Scientist: The target is a bacteriocin of the lactococcin 972 family from Melghirimyces, possibly just one domain of the protein.

Its sequence is: MKVKKRLLQVVSVGLICGSLSIPASASATTLNGGWTEGEGSWNTEKVSIQGPQAHNGWTEAHPDKFGYERAVGETVWKGVYHYTRARMVDRVSGGIRADSGRVHGSGYTIAKSPYASAIHLAKTFWGTP

The starting design is a 73-residue minibinder: QAPGFSPEMLEELERIFDERIRPRLKEKYAGKIARANRVVNRALKRVVEAPDIEDAEEAAERLMEEFERLMNQ

In silico complex, binder last:
């Protein structure tokens, strides 16, 4: 069985040339932040004074398709109109594989992306419009 | 030191998973897929998040061990 041989070795018969660029994720919004799977929350210094009370991100496994999941984000921001957004992005190219779009509200919002392959990276976002 | 996977390697991993692994798990775990899928998804992520080839090979071996464990329940 080909899988009996190391999967990575079969895939990478050639040279592993993994100098992957970091996707530019700079935001132009007035106040924003997010969460990235495996890295945690970001923009914490900007958030310490004026940000939401909570922002959490996680993944939910597909109920019927192995190897698939979705990104889920939630934001608690009392008295503030804001958005939450959830995405699955290609970890190499940065390309968007699934996107909830912005889910707007005051107080509490939750956003769930479409399902995508679990090899992609889950990211969640919050901000003011 | 080498960073993670190239786009071609990710596509190949996804193809092998779809052809060799996913169909067998789906057949065995009808009705229990969500729980088993969380285990499989975590194992897949360890492979693609590995910092070098040696760690990726070790993670792939663990993925196969988890697959066999799931198949033997």
């Amino acid at each position: 069985m080909k899988v009996k041989k190391r999967l990575l070795q079969v895939v990478s018969v050639g040279l592993i040339c993994g100098s992957l660029s970091i996707p530019a994720s700079a935001s132009a919004t007035t106040l924003n932040g997010g969460w990235t799977e495996g890295e945690g929350s970001w923009n914490t210094e900007k958030v310490s004074i004026q940000g939401p009370q909570a922002h959490n991100g996680w993944t939910e496994a597909h109920p019927d398709k192995f190897g698939y999941e979705r990104a889920v984000g939630e934001t608690v921001w009392k008295g503030v109109y804001h958005y939450t957004r959830a995405r699955m992005v290609d970890r190499v190219s940065g390309g968007i594989r699934a996107d909830s779009g912005r889910v707007h509200g005051s107080g509490y919002t939750i956003a769930k992306s479409p399902y995508a392959s679990a090899i992609h990276l889950a990211k969640t976002f919050w901000g003011t419009p | 030191q080498a960073p993670g996977f190239s786009p071609e390697m990710l596509e190949e991993l996804e193809r092998i998973f779809d052809e060799r692994i996913r169909p067998r798990l789906k057949e065995k775990y009808a009705g229990k897929i969500a729980r088993a899928n969380r285990v499989v998804n975590r194992a897949l992520k360890r492979v693609v998040e590995a910092p070098d080839i040696e760690d990726a090979e070790e993670a792939a071996e663990r993925l196969m061990e988890e697959f066999e464990r799931l198949m033997n329940q």

What is the site like?

Colleague: It is mostly loops, including the target's stretches from His62 to Tyr68, Asp90 to Ser93 and Ser117 to His120, with a few strand residues alongside. All the structures and binding effects here are predicted by computation, and none is measured. The starting design has no reliable placement on the target. It is the first parent, meaning the best design so far, on which each step is built.

Scientist: The first step makes p.Glu14Tyr and p.Lys26Ala in the binder's first helix. What happens?

Colleague: Predicted binding is essentially unchanged, so the parent stays. An aromatic ring replaces an acid and a methyl group replaces a long basic side chain, but neither design settles on the target well enough for contacts to be read.

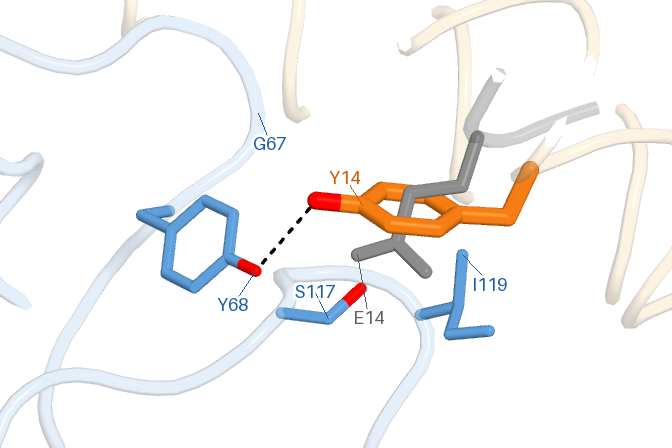
The change p.Glu14Tyr near target Gly67, Tyr68, Ser117 and Ile119, with the old side chain gray, the new one orange and target residues blue. Here and below, any dashes link polar atoms that lie close in one sampled model; only those that persist from model to model count as bonds in the text.

Scientist: What about p.Lys45Met in the second helix, with p.Ala60Arg in the third?

Colleague: That ranks worse and is set aside. The pair removes a positive charge from one helix and adds one to another. With the placement still uncertain, no contact explains the decline.

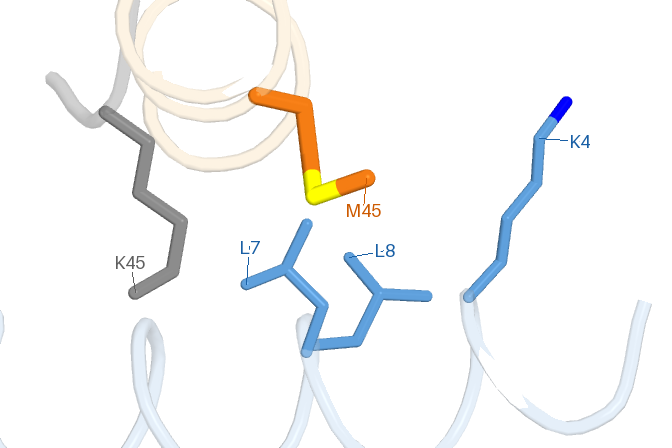
The change p.Lys45Met with target Lys4, Leu7 and Leu8, the old binder overlaid on the new pose.

Scientist: And p.Leu25His in the first helix, with p.Asn37Ser in the second?

Colleague: Predicted binding is reduced, and the starting design remains the parent. Histidine is more polar than leucine, and serine has less reach than asparagine, but there is again no dependable interface in which to judge either.

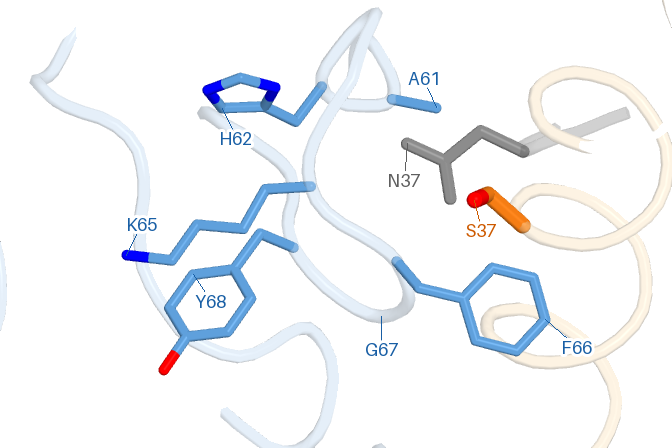
The change p.Asn37Ser near target Ala61, His62 and Lys65 through Tyr68.

Scientist: Next are p.Phe5Met in the opening loop and p.Pro7Ser in the first helix. How do they fare?

Colleague: They come out ahead in the prediction and give us a new parent. The binder now takes up a definite position, with its Met5 and Ser7 both grazing target Val92. Such light contacts hardly explain the gain. Replacing a rigid proline and a bulky ring may let this end of the chain settle differently, though the credit can't be divided.

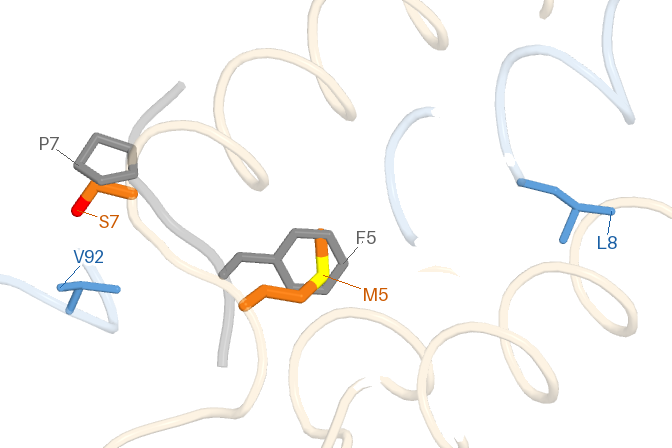
The changes p.Phe5Met and p.Pro7Ser with target Leu8 and Val92.

Scientist: What do p.Ala34Lys and p.Asn41Ala, both in the second helix, do to that parent?

Colleague: Predicted affinity decreases sharply, and the variant is dropped. In the parent, binder Ala34 brushes target Ala61, His62 and Pro63. Binder Asn41 hydrogen-bonds to the backbone of target Gly67 and Tyr68 and rests against Gly67 and Ala118. The variant has no trustworthy placement. Alanine may leave too much space at 41, or lysine may crowd the target at 34.

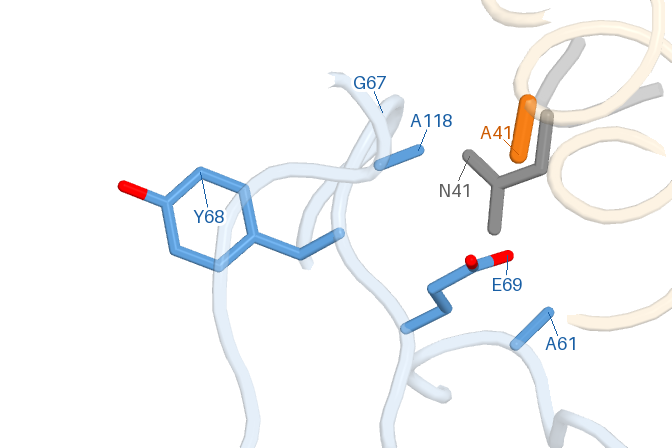
The change p.Asn41Ala with target Ala61, Gly67, Tyr68, Glu69 and Ala118.

Scientist: Suppose we combine p.Arg22Ala, in the first helix, with p.Asn41Ile?

Colleague: That ranks far worse, so the parent is retained. Binder Arg22 lies against target Lys65 and Tyr68 and hydrogen-bonds to the backbone of Phe66, despite the like charge on Lys65. Neither alanine at 22 nor isoleucine at 41 has a side chain that can hydrogen-bond, and the placement becomes uncertain. This step alone can't say which change is responsible.

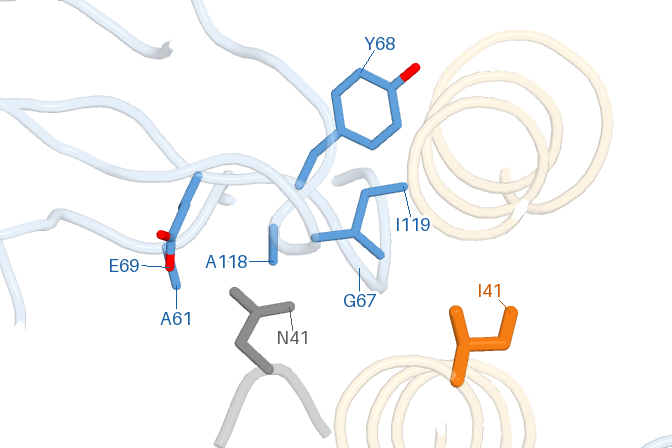
The change p.Asn41Ile overlaid on the earlier pose, with target Ala61, Gly67 through Glu69, Ala118 and Ile119.

Scientist: And p.Asn41Ile with p.Gln1Asn, at the binder's very beginning?

Colleague: Predicted binding is improved, and both changes carry forward. Binder residue 1 makes no lasting contact either way. Ile41 gives up the backbone hydrogen bonds but adds target Ala61 and Glu69 to its packing against Gly67 and Ala118. A branched hydrophobic side chain plausibly fills this space well, even though binder Asn37 and Lys45 lose some contacts. Isoleucine is evidently acceptable here, which casts suspicion on p.Arg22Ala in the previous step.

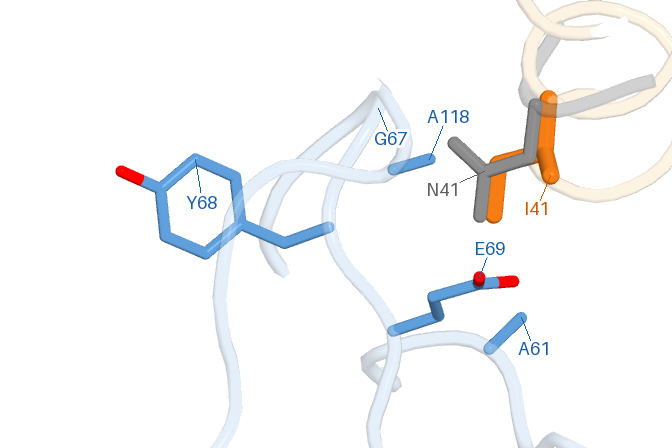
The change p.Asn41Ile with target Ala61, Gly67, Tyr68, Glu69 and Ala118.

Scientist: How about p.Arg22Leu with p.Ala56Lys, in the third helix?

Colleague: The pair falls far behind in the prediction and is discarded. Binder Arg22's packing on target Lys65 and Tyr68 and its bond to the Phe66 backbone give way to an unsettled complex. Ala56 has no regular contact with the target, so leucine at 22 is the more direct suspect, although the lysine could disturb the binder's own fold.

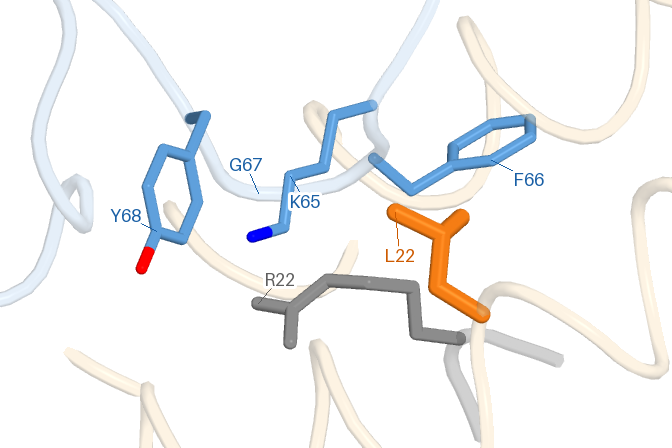
The change p.Arg22Leu overlaid on the earlier pose, with target Lys65 through Tyr68.

Scientist: What comes of p.Ile16Trp and p.Arg22Asp, both in the first helix?

Colleague: They are predicted to diminish binding greatly, and the parent stands. Binder Ile16 touches target Val10, and tryptophan may be too bulky there. Aspartate at 22 might seem a match for target Lys65, but it is much shorter than arginine and cannot donate the hydrogen bond to Phe66. No clear placement survives to distinguish these possibilities.

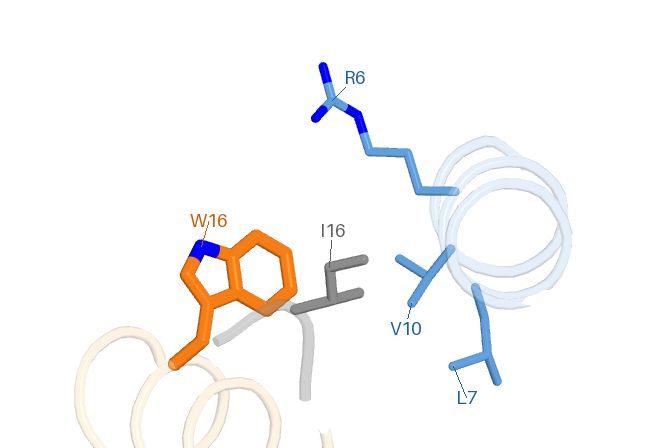
The change p.Ile16Trp overlaid on the earlier pose, with target Arg6, Leu7 and Val10.

Scientist: Then come p.Ile41Val and p.Val48Ile, in the second helix. What is the result?

Colleague: Predicted binding is heavily reduced, so neither is kept. Binder Ile41 shortens by a carbon where it meets target Ala61, Gly67, Glu69 and Ala118, while Val48 grows by one against target Arg91 and Ile119. The binder no longer docks convincingly. That suggests a fit sensitive to size at one or both positions.

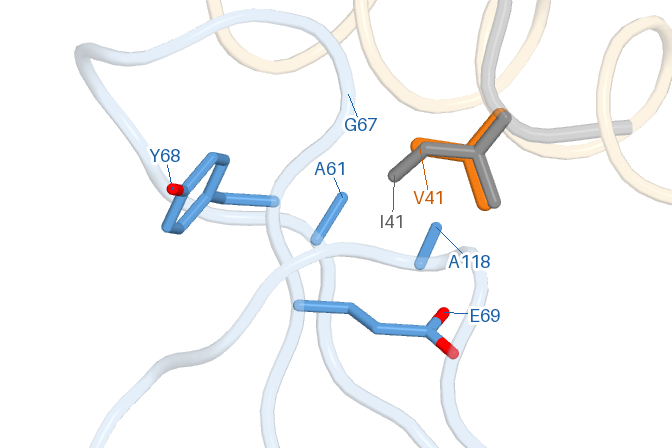
The change p.Ile41Val with target Ala61, Gly67, Tyr68, Glu69 and Ala118.

Scientist: What about p.Leu10Met, in the first helix, with p.Arg22Gly?

Colleague: Predicted affinity increases, making this the parent. Binder Leu10 only skims target Arg91, Val92 and Ile119, whereas the flexible Met10 packs against Arg91 and Val92. Gly22 keeps just a faint touch on target Phe66. Meanwhile, binder Glu14 meets target Ser117, binder Asp18 packs against and hydrogen-bonds to target Tyr68, and binder Lys45 is no longer near the like charge of target Arg91.

So arginine at 22 is dispensable in this combination. Glycine may leave room for the helix to settle in a way that alanine, leucine and aspartate don't, but each of those comes with a different companion change.

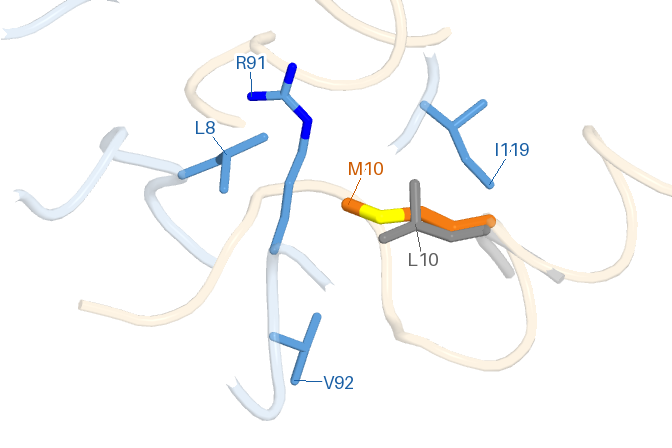
The change p.Leu10Met with target Leu8, Arg91, Val92 and Ile119, the old binder overlaid on the new pose.

Scientist: And p.Met10Tyr with p.Glu54Asp, in a binder loop?

Colleague: This ranks worse and goes no further. Binder Tyr10 packs on the same target residues as methionine, Arg91 and Val92, and residue 54 has no stable contact in either form. The contacts don't account for the loss, though a rigid ring may adapt less easily than methionine.

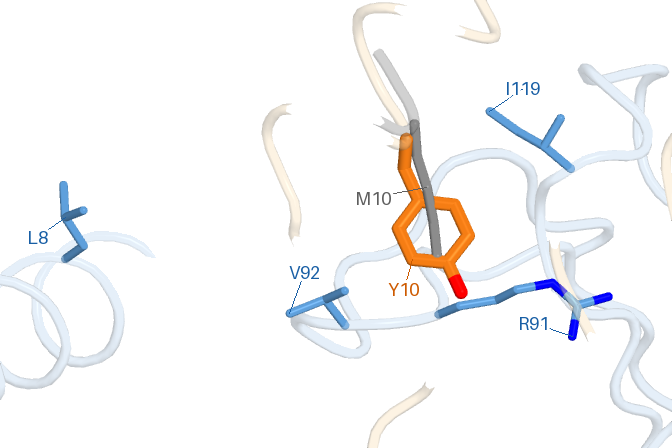
The change p.Met10Tyr with target Leu8, Arg91, Val92 and Ile119.

Scientist: How does p.Ile33Pro in the second helix do, with p.Met64Leu in the third?

Colleague: The pair is predicted to boost binding, and both join the parent. Binder Ile33 lies against target Pro63, Asp64 and Phe66, while Pro33 keeps only Phe66. Binder residue 64 makes no sustained contact before or after. The binder shifts, bringing its Leu44 onto target Gly67, while its Tyr29 and Val40 leave Phe66 and its Asn37 loses a bond to the Lys65 backbone. The contacts don't readily explain the gain. Proline may suit this early part of the helix, or leucine may help the fold.

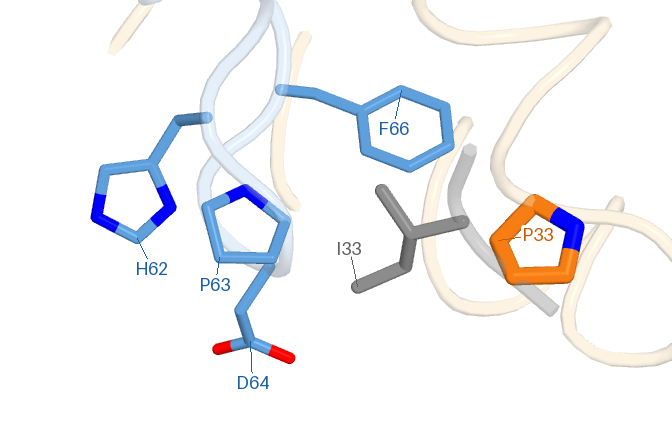
The change p.Ile33Pro with target His62, Pro63, Asp64 and Phe66.

Scientist: Next, p.Glu11Asp in the first helix and p.Glu58Ala in the third?

Colleague: They rank about level with the parent, which stays. Binder Asp11 preserves glutamate's salt bridge to target Arg97 but sits near the like charge of target Asp90. Binder Met10, Leu13 and Leu44 pick up packing on target Ile119, perhaps offsetting that repulsion. Residue 58 has no consistent target contact either way.

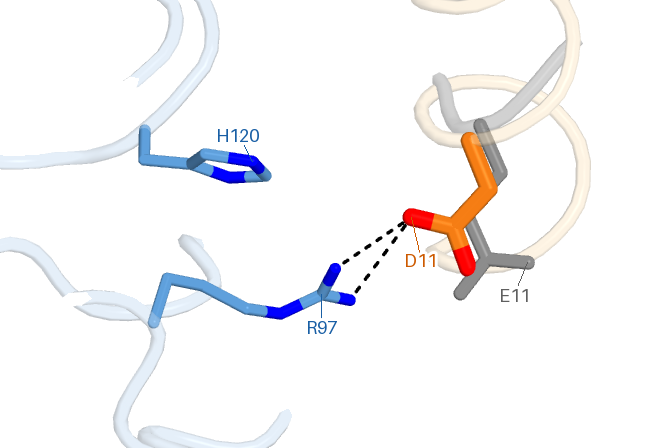
The change p.Glu11Asp with target Arg97 and His120.

Scientist: What happens with p.Lys45Glu and p.Val48Ile?

Colleague: The variant ranks far worse and is rejected. Binder Lys45 forms salt bridges with target Glu37 and Glu69, whereas Glu45 holds no lasting contact, as one might expect of an acid facing acids. Ile48 merely grazes target Arg91, where valine packs on both Arg91 and Ile119. The binder moves and, despite some new packing, loses its links from Ser7 to target Asp90, Glu11 to Arg97 and Phe17 to Phe66. Charge reversal is a plausible cause, but p.Val48Ile has now appeared in two large losses.

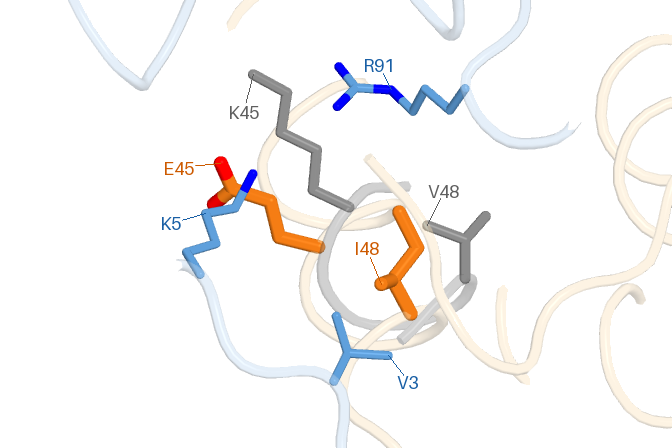
The changes p.Lys45Glu and p.Val48Ile with target Val3, Lys5 and Arg91, the old binder overlaid on the new pose.

Scientist: And p.Asn1Pro with p.Phe17Trp, in the first helix?

Colleague: Predicted binding is about the same, so the parent holds. Binder Trp17 keeps phenylalanine's packing on target Phe66 and Gly67 and adds a hydrogen bond to the Phe66 backbone. As the binder shifts, its Met10 and Leu13 reach target Ile119 and its Tyr29 reaches Phe66, but its Leu44 leaves Gly67. Residue 1 still has no steady partner. The extra contacts bring no net benefit.

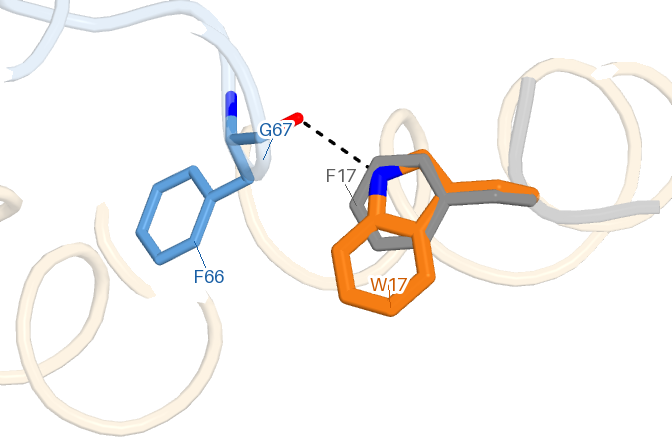
The change p.Phe17Trp with target Phe66 and Gly67, the old binder overlaid on the new pose.

Scientist: What do p.Met10Arg and p.Asn37Lys give?

Colleague: They come out behind in the prediction and are not adopted. Binder Arg10 trades packing on target Arg91 for contact with Val92 and a salt bridge to Asp90. Binder Lys37 still touches target Phe66, but bonds to the backbone of Pro63 in place of His62 and Gly67. The binder slides, meeting target Leu7, Val10 and Val11, while its Ser7 loses Asp90 and its Lys26 loses Asp64 and Phe66. The long side chains may find their new partners at the expense of the existing fit.

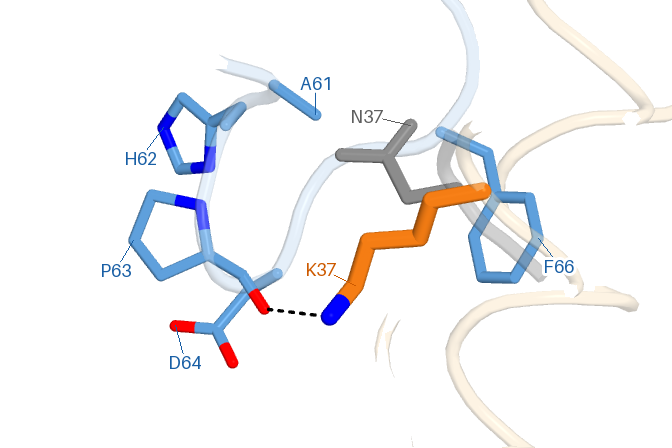
The change p.Asn37Lys with target Ala61 through Asp64 and Phe66, the old binder overlaid on the new pose.

Scientist: How about p.Phe17Asn with p.Leu25Met?

Colleague: Predicted affinity hardly moves, and the parent is kept. Binder Asn17 exchanges packing on target Phe66 and Gly67 for a hydrogen bond to the Phe66 backbone, while Met25 lies against Phe66 as leucine does. Binder Leu13 gains target Ile119, but the links from Ser7 to target Asp90 and Glu11 to Arg97 disappear, and binder Lys45 and Glu49 approach like charges. The contacts don't show why this costs so little.

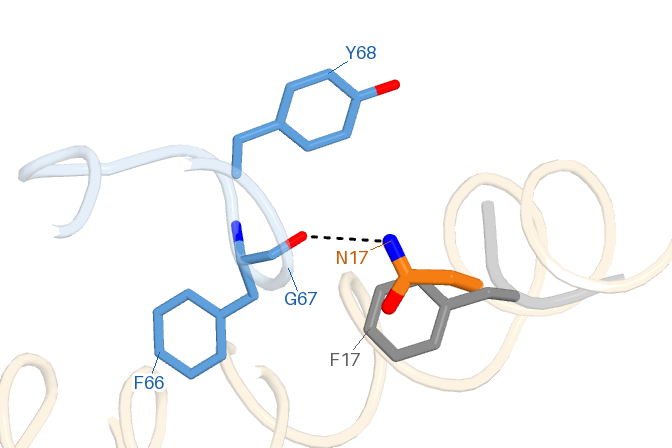
The change p.Phe17Asn with target Phe66, Gly67 and Tyr68, the old binder overlaid on the new pose.

Scientist: Which design is best overall?

Colleague: The one carrying p.Gln1Asn, p.Phe5Met, p.Pro7Ser, p.Leu10Met, p.Arg22Gly, p.Ile33Pro, p.Asn41Ile and p.Met64Leu. It ranks far better than the start, and its interface is predicted with confidence.

Its sequence is: NAPGMSSEMMEELERIFDERIGPRLKEKYAGKPARANRVVIRALKRVVEAPDIEDAEEAAERLLEEFERLMNQ

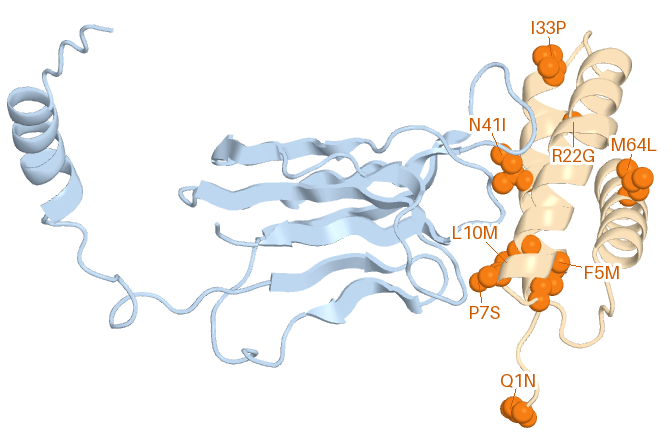
The final complex, with the target pale blue, the binder pale orange and side chains that differ from the start shown as orange spheres.

Scientist: So what does this target want from a binder?

Colleague: The predictions favor two helices gripping the target's Phe66 to Tyr68 stretch. Binder Phe17, Leu25, Lys26, Pro33, Ala36 and Asn37 gather around Phe66. Asn37 also hydrogen-bonds to the target backbone, and binder Glu14 and Asp18 to Tyr68. Moderately sized hydrophobic side chains suit the neighboring surface: binder Ile41 against target Ala61, Gly67, Glu69 and Ala118, Leu44 against Gly67, Val48 against Arg91 and Ile119, and Met10 against Arg91.

Complementary polar groups complete the interface. Binder Lys45 pairs with target Glu37 and Glu69, Lys26 with Asp64, Glu11 with Arg97, Glu49 with Arg91, and Ser7 with Asp90. Position 17 tolerates quite different side chains, and glycine is the only replacement at 22 found in an improved design.

The predictions argue against shrinking residue 41, enlarging 48, putting an acid at 45, or using tyrosine or arginine at 10 or lysine at 37. Each of those warnings comes from paired changes, so none is pinned to a single residue.